Design review: an antibody Fv against Hypoxic response protein 1

Target, Hypoxic response protein 1 from Actinoalloteichus: MTAARHIMTPDPAFLRVEETLHSAVSRIQELDVESMPVCDSDGGLVAMLGQRDIMRQVLAGGLGRERTTIGELDGDKPVSILPDDSAEGLINIMIDHRLRRLPVLDGSRLIGVVSLAAAGEAMPDGDVALLIEALSIP

Starting Fv: VH: DVQLQQSGAELVRPGASVKLSCKASGYTFTDYINHWVKQTPVHGLEWIGAIFPELDFIAYSQKFKGKATKTADKSSSTAYMELRSLTSEDSAVYYCTIQNTRGPPREYWGQGTLVTVSS VL: DIVMTQSPKSMSMSVGERVTLSCKASENIRNYLSWYQQKPEQSPKLLIYGASTRATGVPDRFTGSGSATDFTLTLSSVQAEDLADYYCGQVYDGQLTFGAGTKLELK

A model of the two together, with the target as the first chain:
Amino acid sequence: MTAARHIMTPDPAFLRVEETLHSAVSRIQELDVESMPVCDSDGGLVAMLGQRDIMRQVLAGGLGRERTTIGELDGDKPVSILPDDSAEGLINIMIDHRLRRLPVLDGSRLIGVVSLAAAGEAMPDGDVALLIEALSIP
Amino acid sequence: DVQLQQSGAELVRPGASVKLSCKASGYTFTDYINHWVKQTPVHGLEWIGAIFPELDFIAYSQKFKGKATKTADKSSSTAYMELRSLTSEDSAVYYCTIQNTRGPPREYWGQGTLVTVSS
Amino acid sequence: DIVMTQSPKSMSMSVGERVTLSCKASENIRNYLSWYQQKPEQSPKLLIYGASTRATGVPDRFTGSGSATDFTLTLSSVQAEDLADYYCGQVYDGQLTFGAGTKLELK
């Protein structure tokens, strides 16, 4: 059984709440990731910001300011996992929440991010294709 | 004044592709979100996707992934949509629309482009 | 996928009557709901965003209310120019999903 701590990307790139949405979008695209952790000044995880959250604000007409910060966005509480959660457990979380990346917290501290690809590689071969189809995310 | 001019009606054969255009004037093209919306009597309004030219950021409805490709030309202030592998199910009116990102939301809609797929 | 269900499918009204249109979401979408009006032979027009905020230029007789899964559009006194199809749309999941619409007709 493979735990999240063994398949995560440690010390992940993250965004600060005071960054502009424009800067955040640029960094997400540059890194070619579905979402990025957002942290406050204490290093606490505040959100996982992704294309879905950006589109929600944009499509609802919520970009009313030239320098909108990501801390100002109306977002859901982040779904997170523990370092010792199994690969199977976190895949179920990804399916249930339609997420492709999950933050790994040790207490309140962000220590890593697990991707769908990494979680899929830890699974028996037969489950990987089904997982990819179930998430249906660009 | 904000104006959107869509390309003219299209009569096409099954299996072909078509590229629709939407030219914008009266505003800074990169400041607006561009959308495409399909309308049929059977399904009503269906969102196809959006493009944010400033960020080269594109979002698609899951239903239209693989069917539609959206692009934009910032220098000509024109949004494009290509529909591929056309079938009779693709016969519809296609609207382009824009939405501002600053201040109170306001949408502007093109006149629509009729696409007819017939054998 | 989030499904938007509108009711009724159509209704006939006299000028001056109060109209209430229903839109229900298959899951909690908070207040990420918009209402659109489409008059015959015209393009759609945004009426309400954020469940209850009127878009610029929309008359006070249009009122949006509701949250979570149950939303309503109320016309306090229907006018002849209000004859149209009315659509709700959600943006909570980052996609714009429309209801099937409600057709408003004059008696």

The site centers on a target helix carrying hydrophobic M55, V58 and L59 alongside basic R52 and R56. It extends to helical H22, V25 and Q29 and to the loop from G61 to E66. Initially, the heavy chain covers most of the hydrophobic patch, while the light chain lies over R56, L59 and A60.

Binder residues are always marked heavy or light, and unmarked residues are the target's. Numbering is sequential along each chain. All structures and binding effects here are computed, and none has been measured.

1. Light D93->R is predicted to be deleterious, so the starting Fv remains the baseline. The aspartate in CDR-L3 only grazes R52, whereas the arginine brings a positive charge close to both R52 and R98. Repulsion from this basic patch is the likely cost.

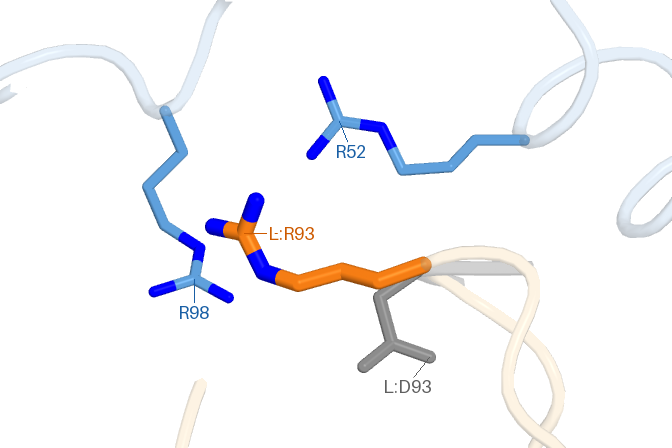
Light D93->R is shown near R52 and R98, with the old side chain gray, the new one orange and target residues blue. Dashes in these pictures mark polar contacts in a single prediction; the text follows the consensus of the predictions, so the two can differ.

2. For heavy R102->E, the predicted effect is positive, and the mutation joins the baseline. The arginine in CDR-H3 merely brushes L63, G64 and E66. The glutamate rests against R65 and forms salt bridges with R65 and R67, suggesting that an acid better complements this stretch of the target.

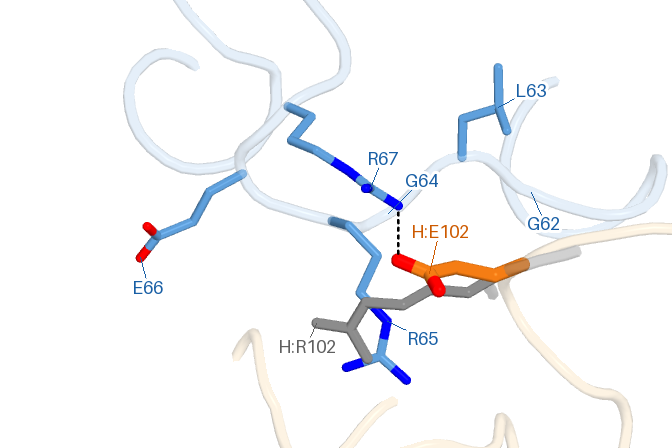
Heavy R102->E appears beside the target segment from G62 to R67.

3. Light G94->D has a negative predicted effect and is dropped. The CDR-L3 glycine lies just within reach of R52, M55, R56 and L59. The aspartate presses against M55 without pairing with either arginine, while heavy H35 gains contact with L59. An unpaired charge against a hydrophobic side chain may explain the loss.

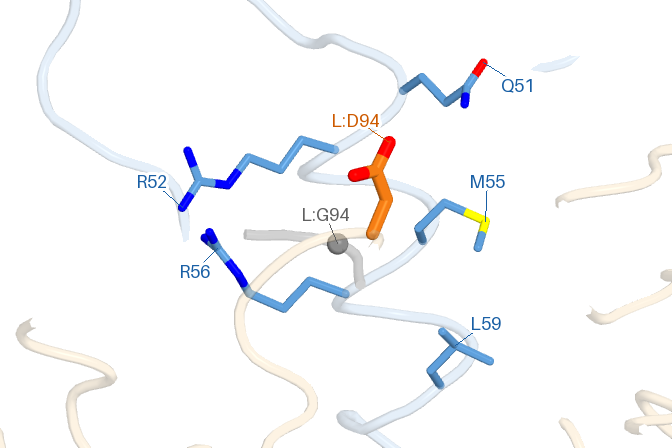
Light G94->D is shown with Q51, R52, M55, R56 and L59.

4. Heavy D56->N is predicted to be neutral, leaving the baseline as it is. This CDR-H2 aspartate has no consistent target partner at this stage, and the asparagine only skims Q29. Removing the charge apparently changes little.

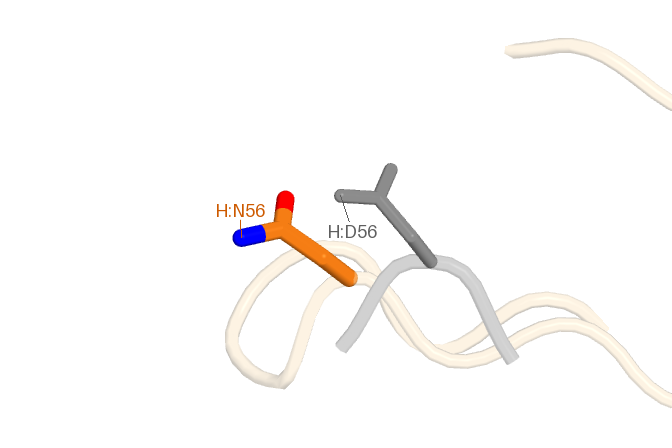
Heavy D56->N is shown with no target residue near enough to draw.

5. With light V91->W, the predicted effect is negligible, and valine stays. In CDR-L3, the valine contacts L59 and A60, and the tryptophan R56 and L59. Heavy W47 gains contact with M55, and the backbones of heavy D56 and heavy I58 hydrogen-bond to Q29, but light Y32 leaves A60. These changes may offset one another.

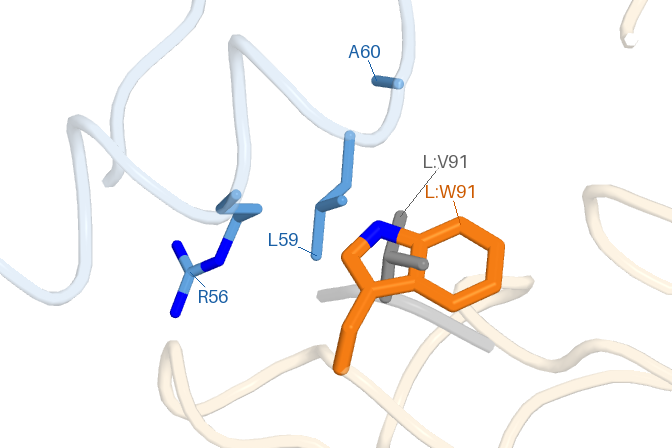
Light V91->W appears with R56, L59 and A60.

6. Light Y92->F is predicted to be beneficial and is carried forward. Either ring lies against R56, with the same backbone hydrogen bond from CDR-L3, so the local contacts do not explain the gain. Elsewhere, heavy T101 gains a backbone-to-backbone hydrogen bond with L63 and contact with G64, which may contribute.

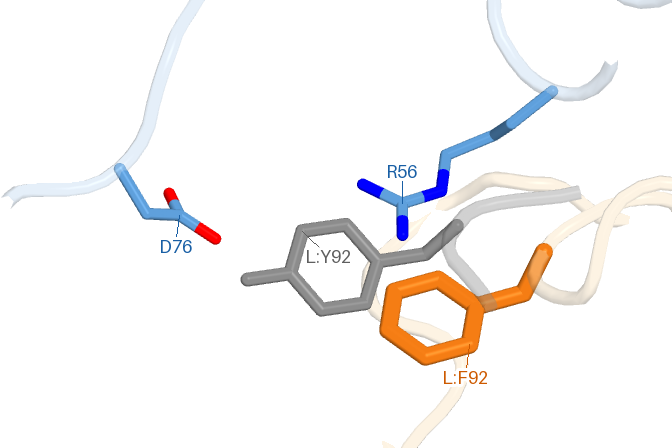
Light Y92->F is shown with R56 and D76.

7. Together, heavy E54->A and heavy F57->Y have a positive predicted effect, and both CDR-H2 mutations enter the baseline. The glutamate lies against R65 and E66, hydrogen-bonding to the E66 backbone but bringing two acids close together. Alanine keeps the packing and plausibly relieves the repulsion. Tyrosine retains the phenylalanine's contacts with V25, Q29, Q51 and M55 and adds a hydrogen bond to Q51, while heavy T101 loses a backbone bond with G64. This round alone cannot divide the credit.

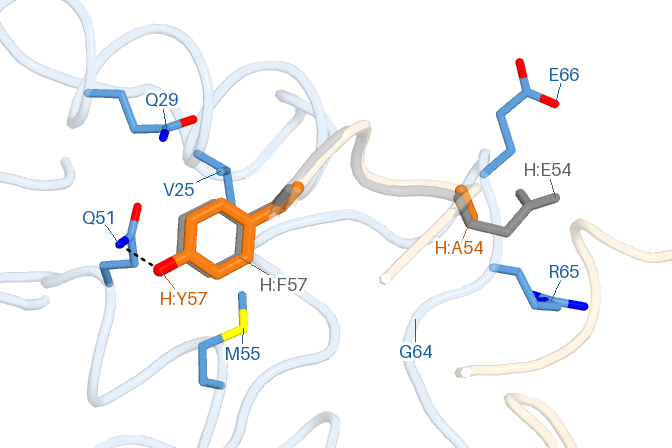
Heavy E54->A and heavy F57->Y appear with V25, Q29, Q51, M55 and G64 to E66.

8. Heavy L55->Y with light F92->M is predicted to be strongly deleterious, and neither is kept. The CDR-H2 leucine sits against L21 and H22. Tyrosine leaves L21, spreads over H22, V25, Q29 and R65, and adds hydrogen bonds. Methionine keeps the backbone bond to R56 but loses the ring's packing. Contacts around R65 rearrange, with heavy F52 exchanging M55 and L59 for that arginine. New polar contacts seem not to repay the lost packing, though either mutation could be responsible.

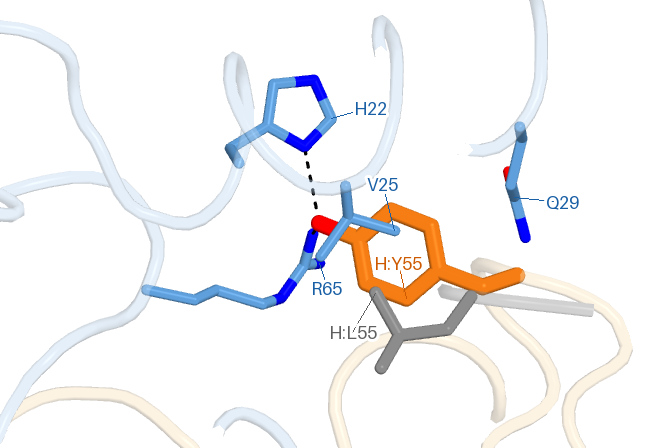
Heavy L55->Y is shown with H22, V25, Q29 and R65, the old binder superimposed on the new pose.

9. The predicted effect of heavy A54->N plus heavy L55->N is strongly negative, so the baseline stands. Alanine contacts R65 and E66, and leucine L21 and H22, but neither asparagine finds a lasting partner. The pose shifts, separating heavy F52 from L59 and heavy D56 from H22, although light Y32 gains a hydrogen bond to Q57. The nonpolar pair probably helps seat CDR-H2.

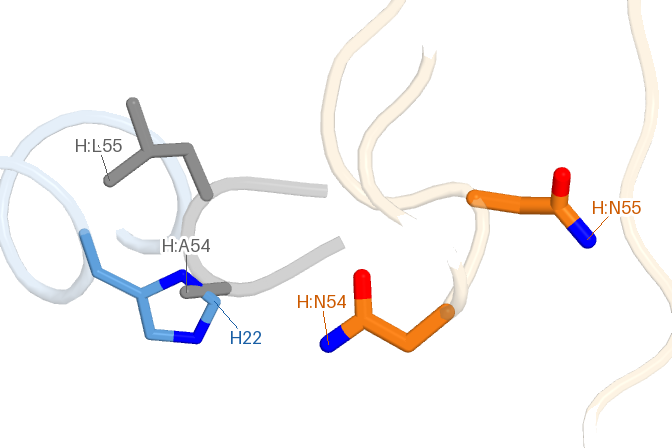
Heavy A54->N and heavy L55->N appear with H22, the old binder overlaid on the new pose.

10. Heavy I33->V and heavy F52->L are predicted to be neutral as a pair and are not adopted. In CDR-H1, the isoleucine's packing against V58 dwindles to glancing contact with V58 and L59. In CDR-H2, leucine keeps M55 and V58 but loses L59. Compensation may come from heavy W47 reaching L59 and from new backbone bonds joining heavy N100 to G62 and heavy T101 to G64.

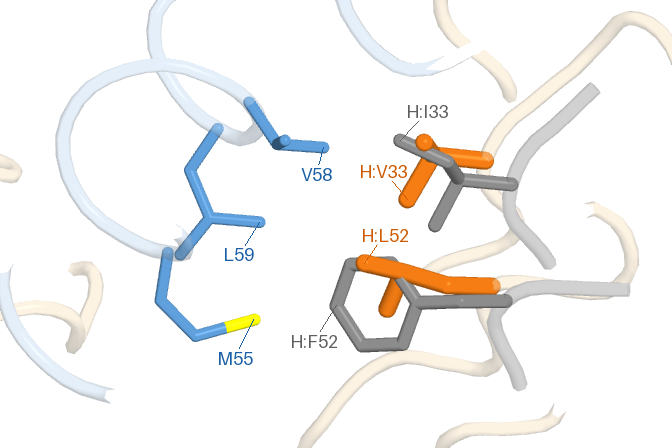
Heavy I33->V and heavy F52->L are shown with M55, V58 and L59.

11. Combining heavy Y57->M with light F92->Y leaves predicted binding about level, and the baseline is unchanged. Methionine still covers V25, Q51 and M55 but lacks the Q29 contact and the Q51 hydrogen bond, while heavy A59 gains contact with M55. Light Y92 meets R56 as the phenylalanine does. Reversing round 6 thus shows no clear cost here, either because the mutations offset each other or because that gain depends on context.

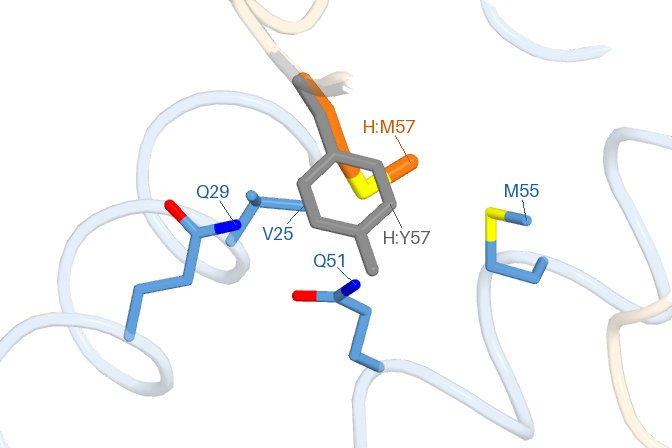
Heavy Y57->M appears with V25, Q29, Q51 and M55.

12. Heavy A54->W with light Y32->G is predicted to be deleterious, and both are discarded. Tryptophan trades the alanine's R65 and E66 contacts for V58 and G64, hydrogen-bonding to the G64 backbone. Glycine removes the CDR-L1 ring that covers R56 and A60. Heavy I33 gains L59, and heavy T101 swaps R65 contact for a backbone bond with G64. The missing ring is a plausible cause, but the tryptophan's bulk cannot be excluded.

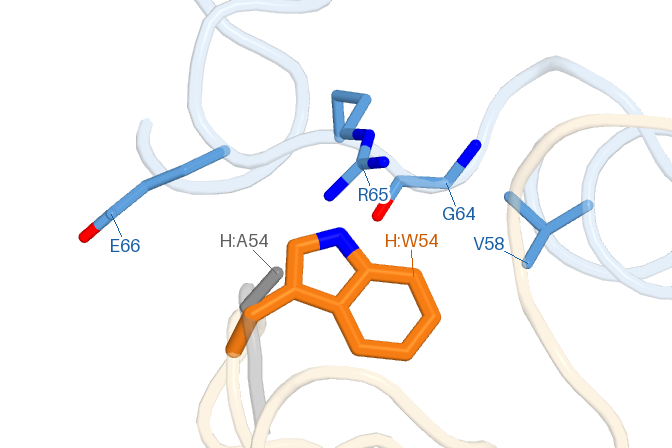
Heavy A54->W is shown with V58, G64, R65 and E66.

13. Heavy Y57->F is predicted to be neutral, and tyrosine stays. Phenylalanine preserves packing with V25, Q29, Q51 and M55 without the Q51 hydrogen bond. H22 also loses its contact with heavy L55 and its hydrogen bond with heavy D56. Since the hydroxyl appears dispensable, heavy E54->A probably supplies most of the gain in round 7.

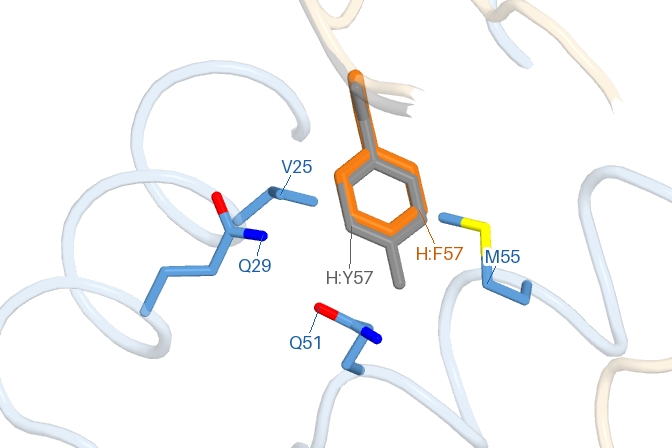
Heavy Y57->F appears beside V25, Q29, Q51 and M55.

14. Heavy F52->L has no appreciable predicted effect and is not retained. The phenylalanine spans M55, V58 and L59, whereas leucine holds only M55. As in round 10, heavy N100 and heavy T101 gain backbone bonds with G62 and G64, possibly making up the difference.

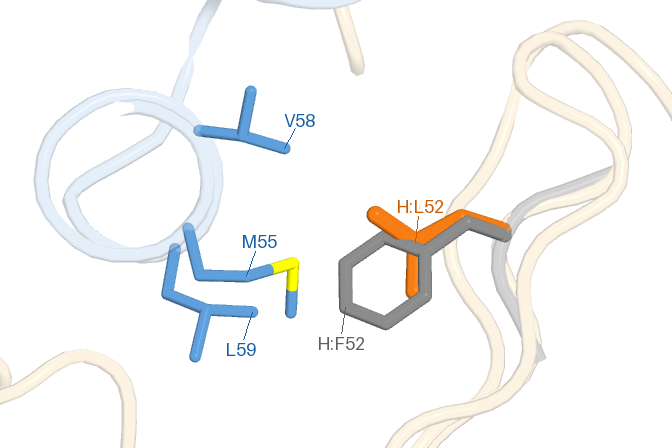
Heavy F52->L is shown with M55, V58 and L59.

The best design overall is the baseline from round 7: VH: DVQLQQSGAELVRPGASVKLSCKASGYTFTDYINHWVKQTPVHGLEWIGAIFPALDYIAYSQKFKGKATKTADKSSSTAYMELRSLTSEDSAVYYCTIQNTEGPPREYWGQGTLVTVSS VL: DIVMTQSPKSMSMSVGERVTLSCKASENIRNYLSWYQQKPEQSPKLLIYGASTRATGVPDRFTGSGSATDFTLTLSSVQAEDLADYYCGQVFDGQLTFGAGTKLELK

It carries heavy E54->A, heavy F57->Y, heavy R102->E and light Y92->F. It is predicted to bind far better than the starting Fv, with moderate confidence in the modelled interface.

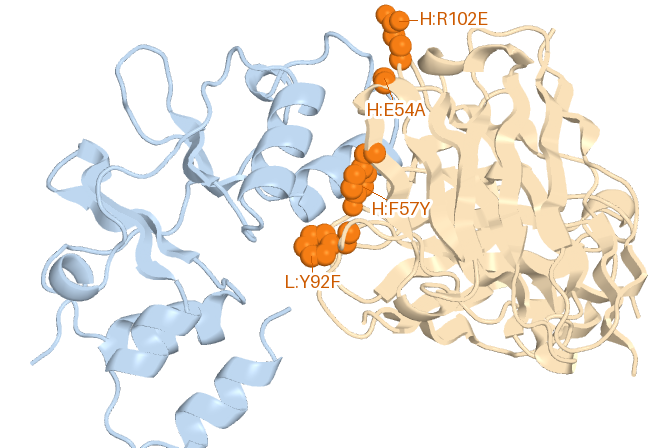
The whole final complex is shown with the target pale blue, the binder pale orange and side chains that differ from the start as orange spheres.

For this target, the predictions favor hydrophobic coverage of M55, V58 and L59, supplied here by heavy I33, heavy F52, heavy Y57 and light V91. There is some latitude: leucine is tolerated at heavy 52, phenylalanine at heavy 57 and tryptophan at light 91. Beside the target loop, they favor an acid at heavy 102 to pair with R65 and a small nonpolar residue at heavy 54 next to E66. They also support keeping leucine at heavy 55 and aromatic rings against R56 at light 32 and light 92, although the evidence for losing these comes only from paired mutations. At light 92, phenylalanine is preferred to tyrosine when compared alone. The predictions argue against a positive charge at light 93, an acid at light 94, asparagines at both heavy 54 and heavy 55, and giving up established packing for extra hydrogen bonds.